# Nanobody design against a DinB family protein

Target, a DinB family protein: MPYELSPDEYAPFYADYVKQVADLSPADELARQLATVPATFLRFSDEQALYRYEAGKWSLKEVLGHLTDSERIFAARALRMARGDKTPLPGFDQNTYIGPAHFDQRSLVDLMDEFRAVRMATLALLRSLGAEELQRRGTASGATVSVRALFVIMAGHVRHHLAIVQQRYLPGMQ

Starting nanobody: QVQLQESGGGLVQPGGSLRLSCAASGTDVEIAALGWYRQAPGKERELVASIVPRNYTFYAESVEGRFTISRDNVKNTLYLQMNSLKPEDTAMYYCRDFDSESWGQGTQVTVSS

Predicted structure:
């Protein structure tokens, strides 16, 4: 069943992610992405995955690593808020993570295995939550977000980046 | 238009084996992202196994080590080999093409003594 999120359940910054999965069950889409994410990236060799469509943009390996990093952060927010922890949680600057992560030095399969492991944990967390926990709210990056919105955001964030790969990376990689 | 047709379901005793087939048209199983789902009575469909390029596979924990997903590029057919079947494997099994979001009609698997 799709969640019917109110606009006050997420910061306006996430509206595009929410829109992309608005008609979908978040649990089903998160599970489906265990196939669609590998399908998108594993078509390329490790050498091809170093491609950047423009100077200063991420490689395909860095995009994949970013999906995993972001999910760990969103899932940690979902966990704490589902447990009733009202502590305001910090934001993160995704661009500052890329350099220290050295994603380009890892194989695509290694990066994919990490994504899969993290997504499996996310799905296990989601399965453990009832309606009351899913509707709980907390503060992250200075804005209110609901637990269920975080799972929608995780699914939509991945779809956003997969669309970028299709639209910006694939044409240059023929 | 992608079309998917499952077959190979049936009644089997615990510990038995079945092989499900999914004949595909309108998609190339060699390069497609494909999967098997199952739906037990009163439950939502769940992903059981998938196979994508580089033969990268995923298996649900409940079936890992017992089920094997594979494909035959000549017959354009996806398979699910199910070994050491348990009563909890009883479900309607569906083939899915993730790119087109197409489903087959399903094939029933019943594991019962």
């Amino acid at each position: 069943m799709p969640y019917e999120l109110s606009p006050d359940e997420y910061a306006p910054f996430y509206a595009d992610y929410v829109k992309q999965v608005a008609d979908l069950s978040p649990a089903d889409e998160l599970a489906r992405q265990l196939a669609t994410v590998p399908a998108t990236f594993l078509r390329f060799s490790d050498e091809q995955a170093l491609y950047r469509y423009e100077a200063g943009k991420w490689s395909l390996k860095e995009v994949l690593g970013h999906l995993t990093d972001s999910e760990r952060i969103f899932a940690a927010r979902a966990l704490r808020m589902a447990r009733g922890d009202k502590t305001p949680l910090p934001g993160f600057d995704q661009n500052t993570y890329i350099g220290p992560a050295h994603f380009d030095q890892r194989s695509l399969v290694d990066l994919m295995d990490e994504f899969r492991a993290v997504r499996m944990a996310t799905l296990a967390l989601l399965r453990s939550l009832g309606a009351e926990e899913l509707q709980r709210r907390g503060t992250a990056s200075g804005a209110t977000v609901s637990v269920r919105a975080l799972f929608v955001i995780m699914a939509g964030h991945v779809r956003h980046h997969l669309a970028i790969v299709q639209q910006r990376y694939l044409p240059g990689m023929q | 238009q992608v079309q998917l047709q499952e077959s190979g379901g049936g009644l089997v005793q615990p510990g038995g084996s079945l092989r499900l087939s999914c004949a595909a048209s309108g998609t190339d199983v060699e390069i497609a992202a494909l999967g098997w789902y199952r739906q037990a009575p009163g439950k939502e469909r769940e992903l059981v196994a998938s196979i994508v390029p580089r033969n990268y596979t995923f298996y649900a924990e409940s079936v890992e080590g017992r089920f094997t997903i594979s494909r035959d590029n000549v017959k354009n057919t996806l398979y699910l080999q199910m070994n050491s079947l348990k009563p909890e494997d009883t479900a309607m099994y569906y083939c899915r093409d993730f790119d087109s979001e197409s489903w087959g009609q399903g094939t029933q698997v019943t594991v019962s003594s």

All structures and binding outcomes here are computed predictions, not laboratory measurements.

## The CDR2 aromatics and their neighbours

The first mutant combines Y56G and F98Y. The binder's Tyr56, in CDR2, lies against target Pro38, Leu42, Met112 and Arg116 and hydrogen-bonds to Asp113 and Arg116, while its Phe98, in CDR3, rests on target Ala35. Predicted binding is much weaker, and the nanobody cannot be placed reliably. Losing the well-connected tyrosine is the likelier cause, though the replacements are not separated.

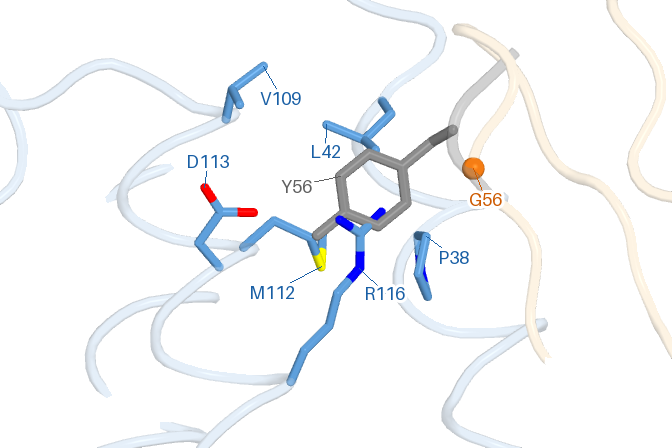
Y56G, with the old side chain gray, the new residue orange and target residues, including Pro38, Leu42 and Arg116, blue. In every panel, a dashed line is a polar contact in that particular model; only those that persist from model to model count as bonds in the text.

S50K and F58M alter Ser50, which grazes target Ala35, and Phe58, which contacts target Leu34 and Met120. The result is far weaker predicted binding, with no dependable pose. Lysine may crowd the interface, and methionine may replace a flat ring poorly.

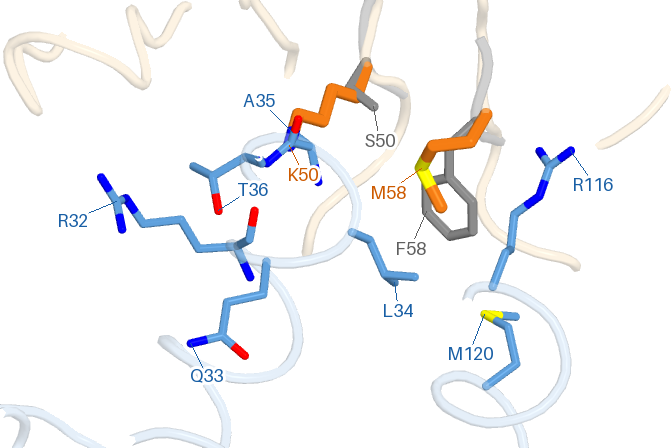
F58M and S50K laid onto the earlier pose, near target Leu34, Ala35 and Met120.

S50R and Y56W enlarge both the serine beside target Ala35 and the tyrosine bonded to target Asp113. This mutant is predicted to bind much more weakly, and its position is uncertain. Tryptophan is aromatic but lacks the hydroxyl, and either new residue could be too bulky.

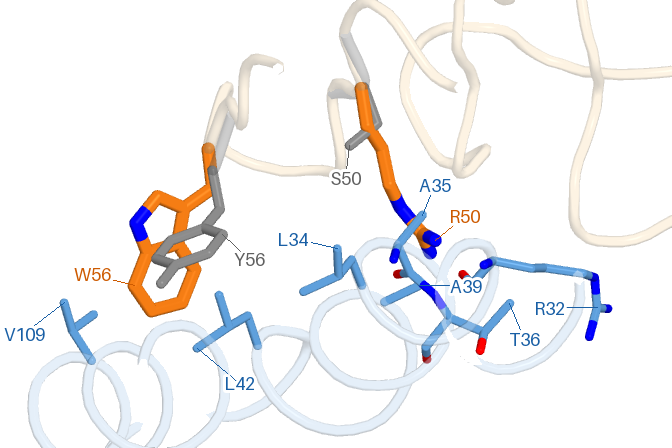
Y56W and S50R laid onto the earlier pose, near target Ala35, Ala39 and Leu42.

Y56N shortens the side chain lying on target Leu42 and Met112, while R96S removes a CDR3 positive charge close to target Arg32. Predicted binding falls sharply, leaving no clear pose. Any relief of repulsion seems outweighed, probably by the missing ring.

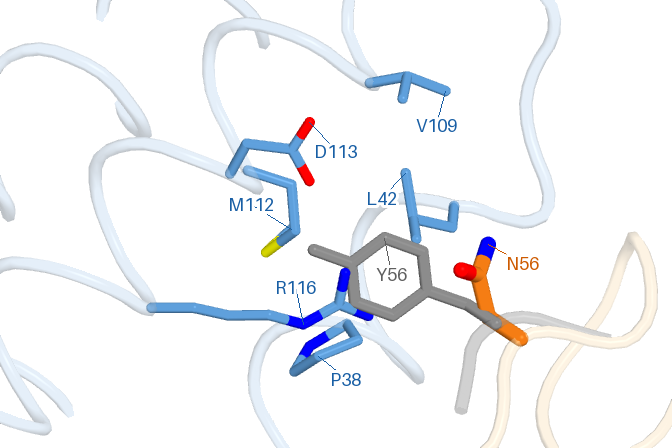
Y56N among target Leu42, Met112, Asp113 and Arg116.

## CDR1 and CDR3 along the target helix

I31T and F98L replace Ile31 of CDR1, which only brushes target Arg43, and the ring on target Ala35. Predicted binding is stronger than for the starting design, so this mutant becomes the incumbent and both replacements carry forward. Leu98 contacts target Ala35 and Ala39, while Thr31 makes no lasting contact. Binder Ala33 also reaches target Ala39, although binder Arg54 and Phe58 lose their packing against target Leu42 and Met120, respectively. A closer fit around the target's small alanines may explain the gain, but neither replacement can be credited alone.

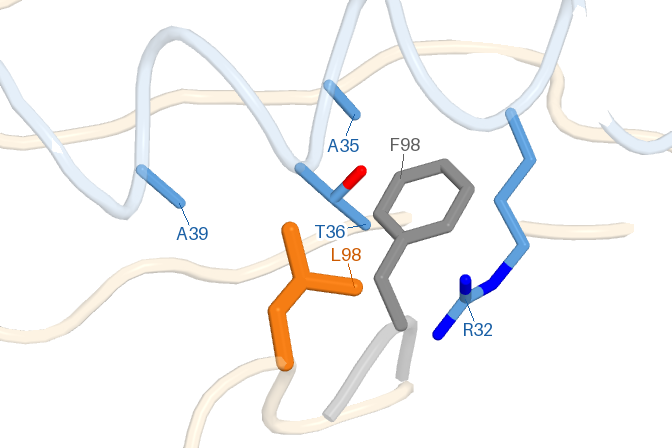
F98L beside target Arg32, Ala35, Thr36 and Ala39.

## CDR2 and the charged CDR3 residues

S50I and Y56K change the residue next to target Ala35 and the ring against target Met112 and Arg116. Relative to the new incumbent, predicted binding is far weaker, and no reliable complex emerges. Lysine would put a positive charge by the target's Arg116, which may be repulsive.

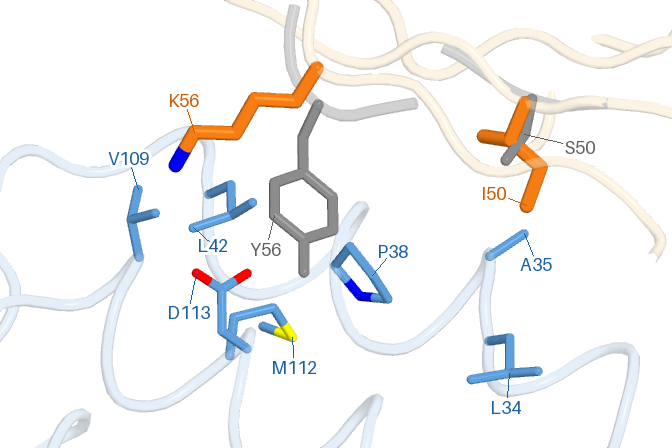
Y56K and S50I laid onto the earlier pose, near target Ala35, Met112 and Asp113.

F58D charges the position touching target Leu34, and D99K reverses the charge of Asp99, which forms a salt bridge with target Arg43. Much weaker binding is predicted. The nanobody shifts, placing Asp58 against target Ala39 and Lys99 against target Arg43, while binder Ala33 and Pro53 lose contacts with those same residues. Giving up both a hydrophobic contact and a charge pair plausibly unseats it.

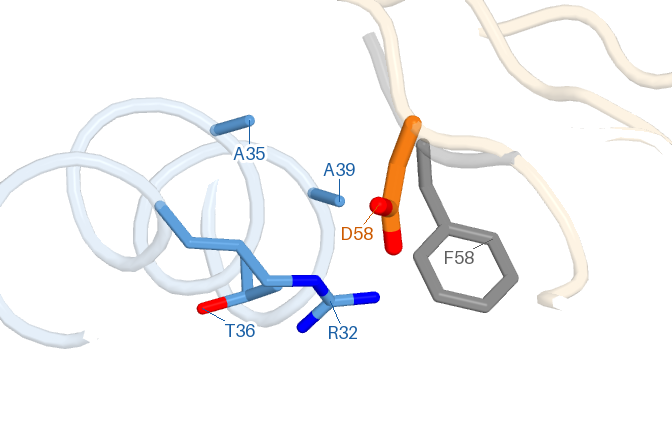
F58D near target Ala35 and Ala39, with the old binder laid onto the new pose.

F58P and D99N act on the same contacts with target Leu34 and Arg43. Predicted binding again weakens greatly, this time without a settled pose. Proline may distort the backbone, and neutral asparagine cannot form a salt bridge.

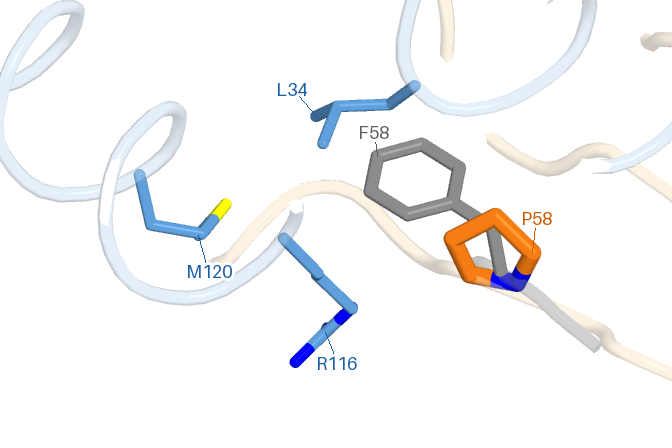
F58P with target Leu34, Arg116 and Met120.

Y56K and D99N together replace the binder's partners for target Asp113 and Arg43. The mutant falls far below the incumbent in predicted binding. Its contacts cannot be assigned, but the loss of two anchoring side chains is a reasonable explanation.

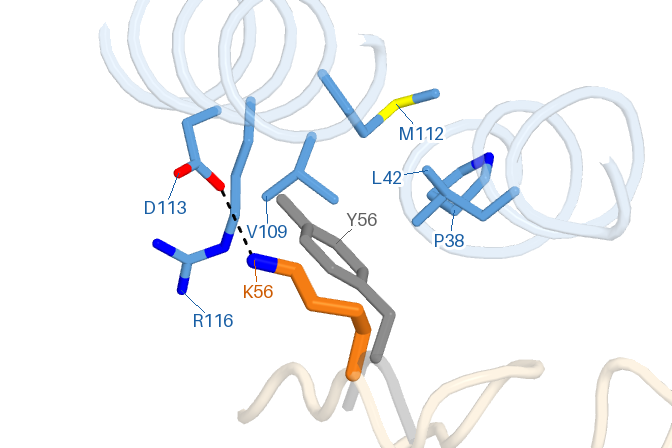
Y56K among target Pro38, Met112, Asp113 and Arg116.

T57V and E101I replace Thr57, whose backbone hydrogen-bonds to target Arg116, and Glu101, which has no stable target contact in the incumbent. Predicted binding is weaker. Val57 only skims target Arg116, and Ile101 finds no partner. Valine has the same backbone atoms, so the lost bond suggests a small change in local geometry.

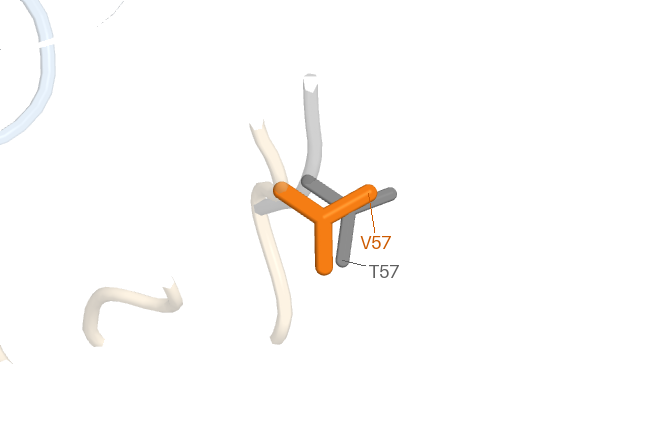
T57V, with no target residue close enough to be drawn.

P53I changes a CDR2 proline lying against target Leu42 and Arg43, and R96D reverses a charge just within reach of target Arg32. The prediction is for much weaker binding. Ile53 keeps only target Arg43, and Asp96 forms no steady pair with target Arg32. Binder Arg54 gains contact with target Leu42 but loses its salt bridge to target Asp46. The binder's Phe58 regains target Met120, while its Thr57 hydrogen bond and Ala33 contact disappear. These scattered changes suggest that the rigid proline helps shape the loop.

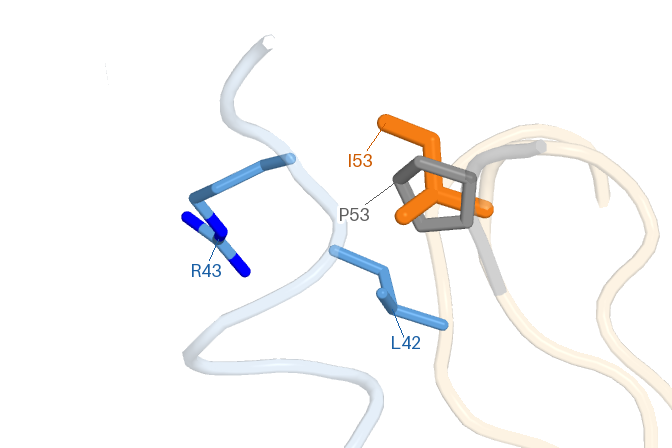
P53I beside target Leu42 and Arg43.

Y56E puts an acid in place of the tyrosine bonded to target Asp113, and D99E lengthens the acid paired with target Arg43. Predicted binding drops steeply, and the pose is unresolved. Position 99 keeps its charge, so suspicion falls on Glu56, which would face hydrophobic residues and another carboxylate.

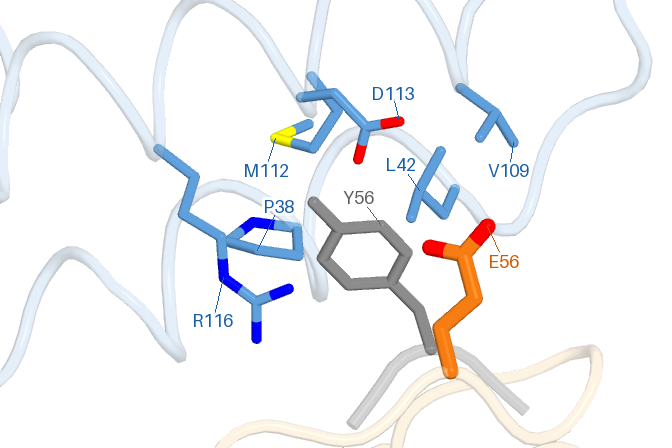
Y56E laid onto the earlier pose, near target Leu42, Met112 and Asp113.

P53W and Y56M replace two residues that both touch target Leu42. Binding is predicted to be far weaker, with no trustworthy placement. Tryptophan may disturb the loop, while methionine, although hydrophobic, supplies neither ring nor hydroxyl.

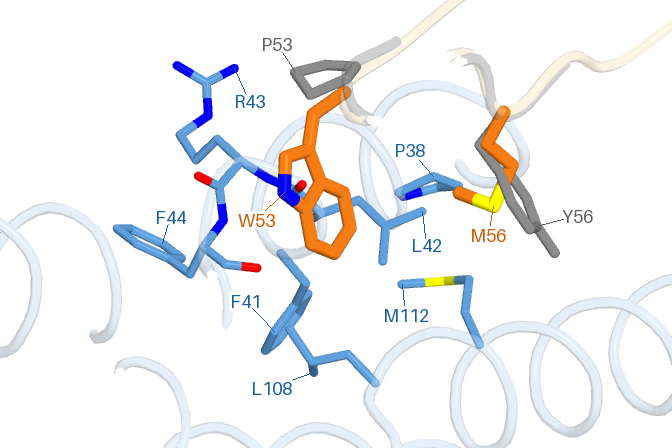
Y56M and P53W laid onto the earlier pose, near target Leu42, Arg43 and Met112.

## Around binder position 50

S50T adds a methyl group near target Ala35, and Y56N removes the ring from target Pro38 and Leu42. Predicted binding is much weaker and the pose uncertain. Asn56 has now fared alike with two different companions, suggesting that a small polar group cannot stand in for tyrosine.

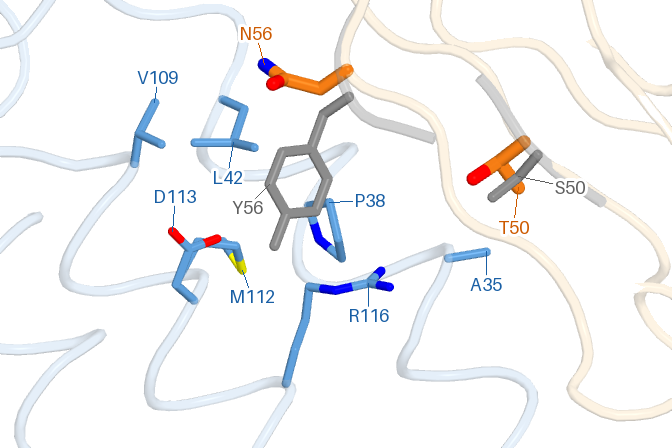
Y56N and S50T with target Ala35, Pro38, Leu42 and Asp113.

S50G removes the side chain grazing target Ala35, and D99Y replaces the acid bridged to target Arg43. Predicted binding is essentially unchanged, and the incumbent stays. Gly50 has no persistent contact, but Tyr99 lies against target Ala39 and Arg43 and hydrogen-bonds to the Ala39 backbone. Binder Phe58 picks up target Ala35 and Pro38, while binder Thr57 loses its hydrogen bond. The new contacts may roughly repay those lost.

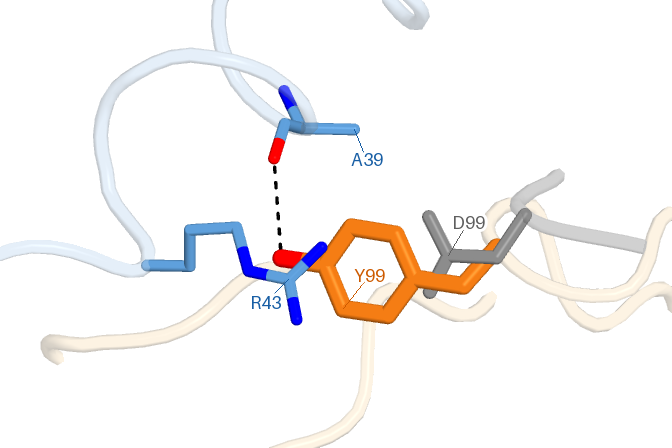
D99Y beside target Ala39 and Arg43.

S50T, by target Ala35, next accompanies Y56A, which trims the side chain spanning target Pro38 and Met112. Far weaker predicted binding follows, with no defined pose. Alanine is probably too short to cover that patch.

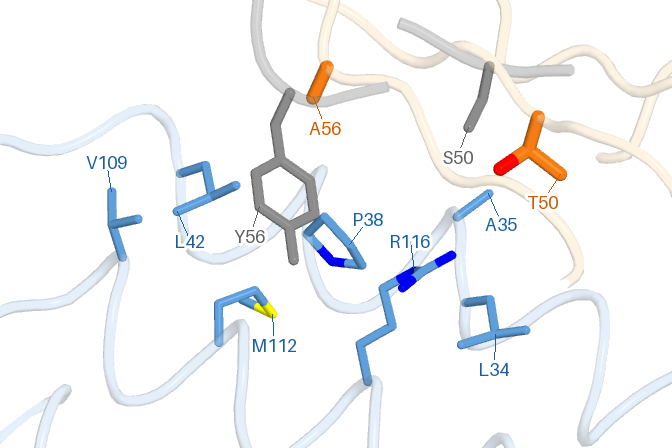
Y56A and S50T with target Ala35, Pro38 and Met112.

S50P and Y56D replace the residues facing target Ala35 and Asp113. Once more, predicted binding is much weaker and the complex unresolved. Proline could disrupt the binder's strand, and the new aspartate could repel the target's.

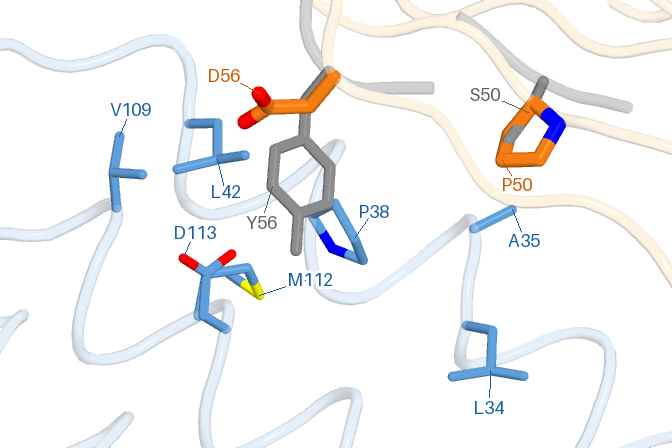
Y56D and S50P with target Ala35, Leu42 and Asp113.

## CDR3 facing target Arg32

R96I replaces the arginine at the edge of target Arg32, and L98F restores a ring where leucine touches target Ala35 and Ala39. Predicted binding is much stronger, making this mutant the incumbent. Ile96 has no stable target contact, while Phe98 lies across target Arg32, Ala35 and Thr36. Binder Arg54 and Phe58 recover their packing against target Leu42 and Met120. Phe98 packed only against target Ala35 at the start, so removing the like charge may let target Arg32 settle against the ring, although R96I is never tested alone.

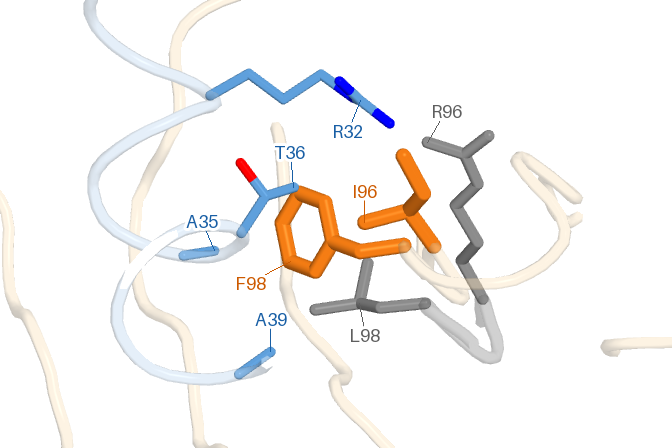
L98F and R96I with target Arg32, Ala35, Thr36 and Ala39.

## The whole interface

This last mutant is the best overall. It differs from the start only by I31T and R96I, and its predicted binding is much stronger.

Final nanobody: QVQLQESGGGLVQPGGSLRLSCAASGTDVETAALGWYRQAPGKERELVASIVPRNYTFYAESVEGRFTISRDNVKNTLYLQMNSLKPEDTAMYYCIDFDSESWGQGTQVTVSS

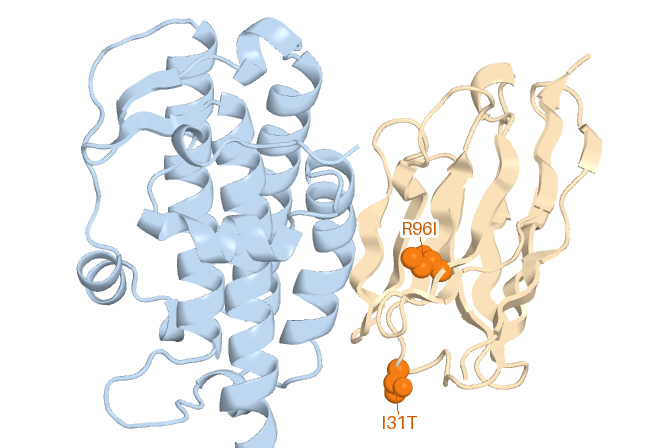
The final complex, with the target pale blue, the binder pale orange and side chains that differ from the start as orange spheres.

The predictions favor a binder that covers the target's hydrophobic helical surface with aromatic rings. Tyr56 lies on target Pro38, Leu42 and Met112 while hydrogen-bonding to Asp113 and Arg116. Every mutant lacking it loses a reliable pose, though each also carries another replacement. Phe58 covers target Leu34 and Met120, and Phe98 covers target Arg32, Ala35 and Thr36. The binder's compact Ala33, Val52 and Pro53 fill in around them, and its Thr57 backbone holds target Arg116.

Around this core, the favored design pairs opposite charges: binder Arg54 with target Asp46, binder Asp99 with target Arg43, and binder Glu101 with target Arg32. Tyrosine at binder position 99 is tolerated, at least alongside Gly50. Position 96 does best as uncharged isoleucine in combination with Phe98. With the caution that all replacements come in pairs, the predictions argue against replacing the binder's Tyr56, Phe58 or Pro53, putting a bulky residue at position 50, or facing the target's arginines with positive charge.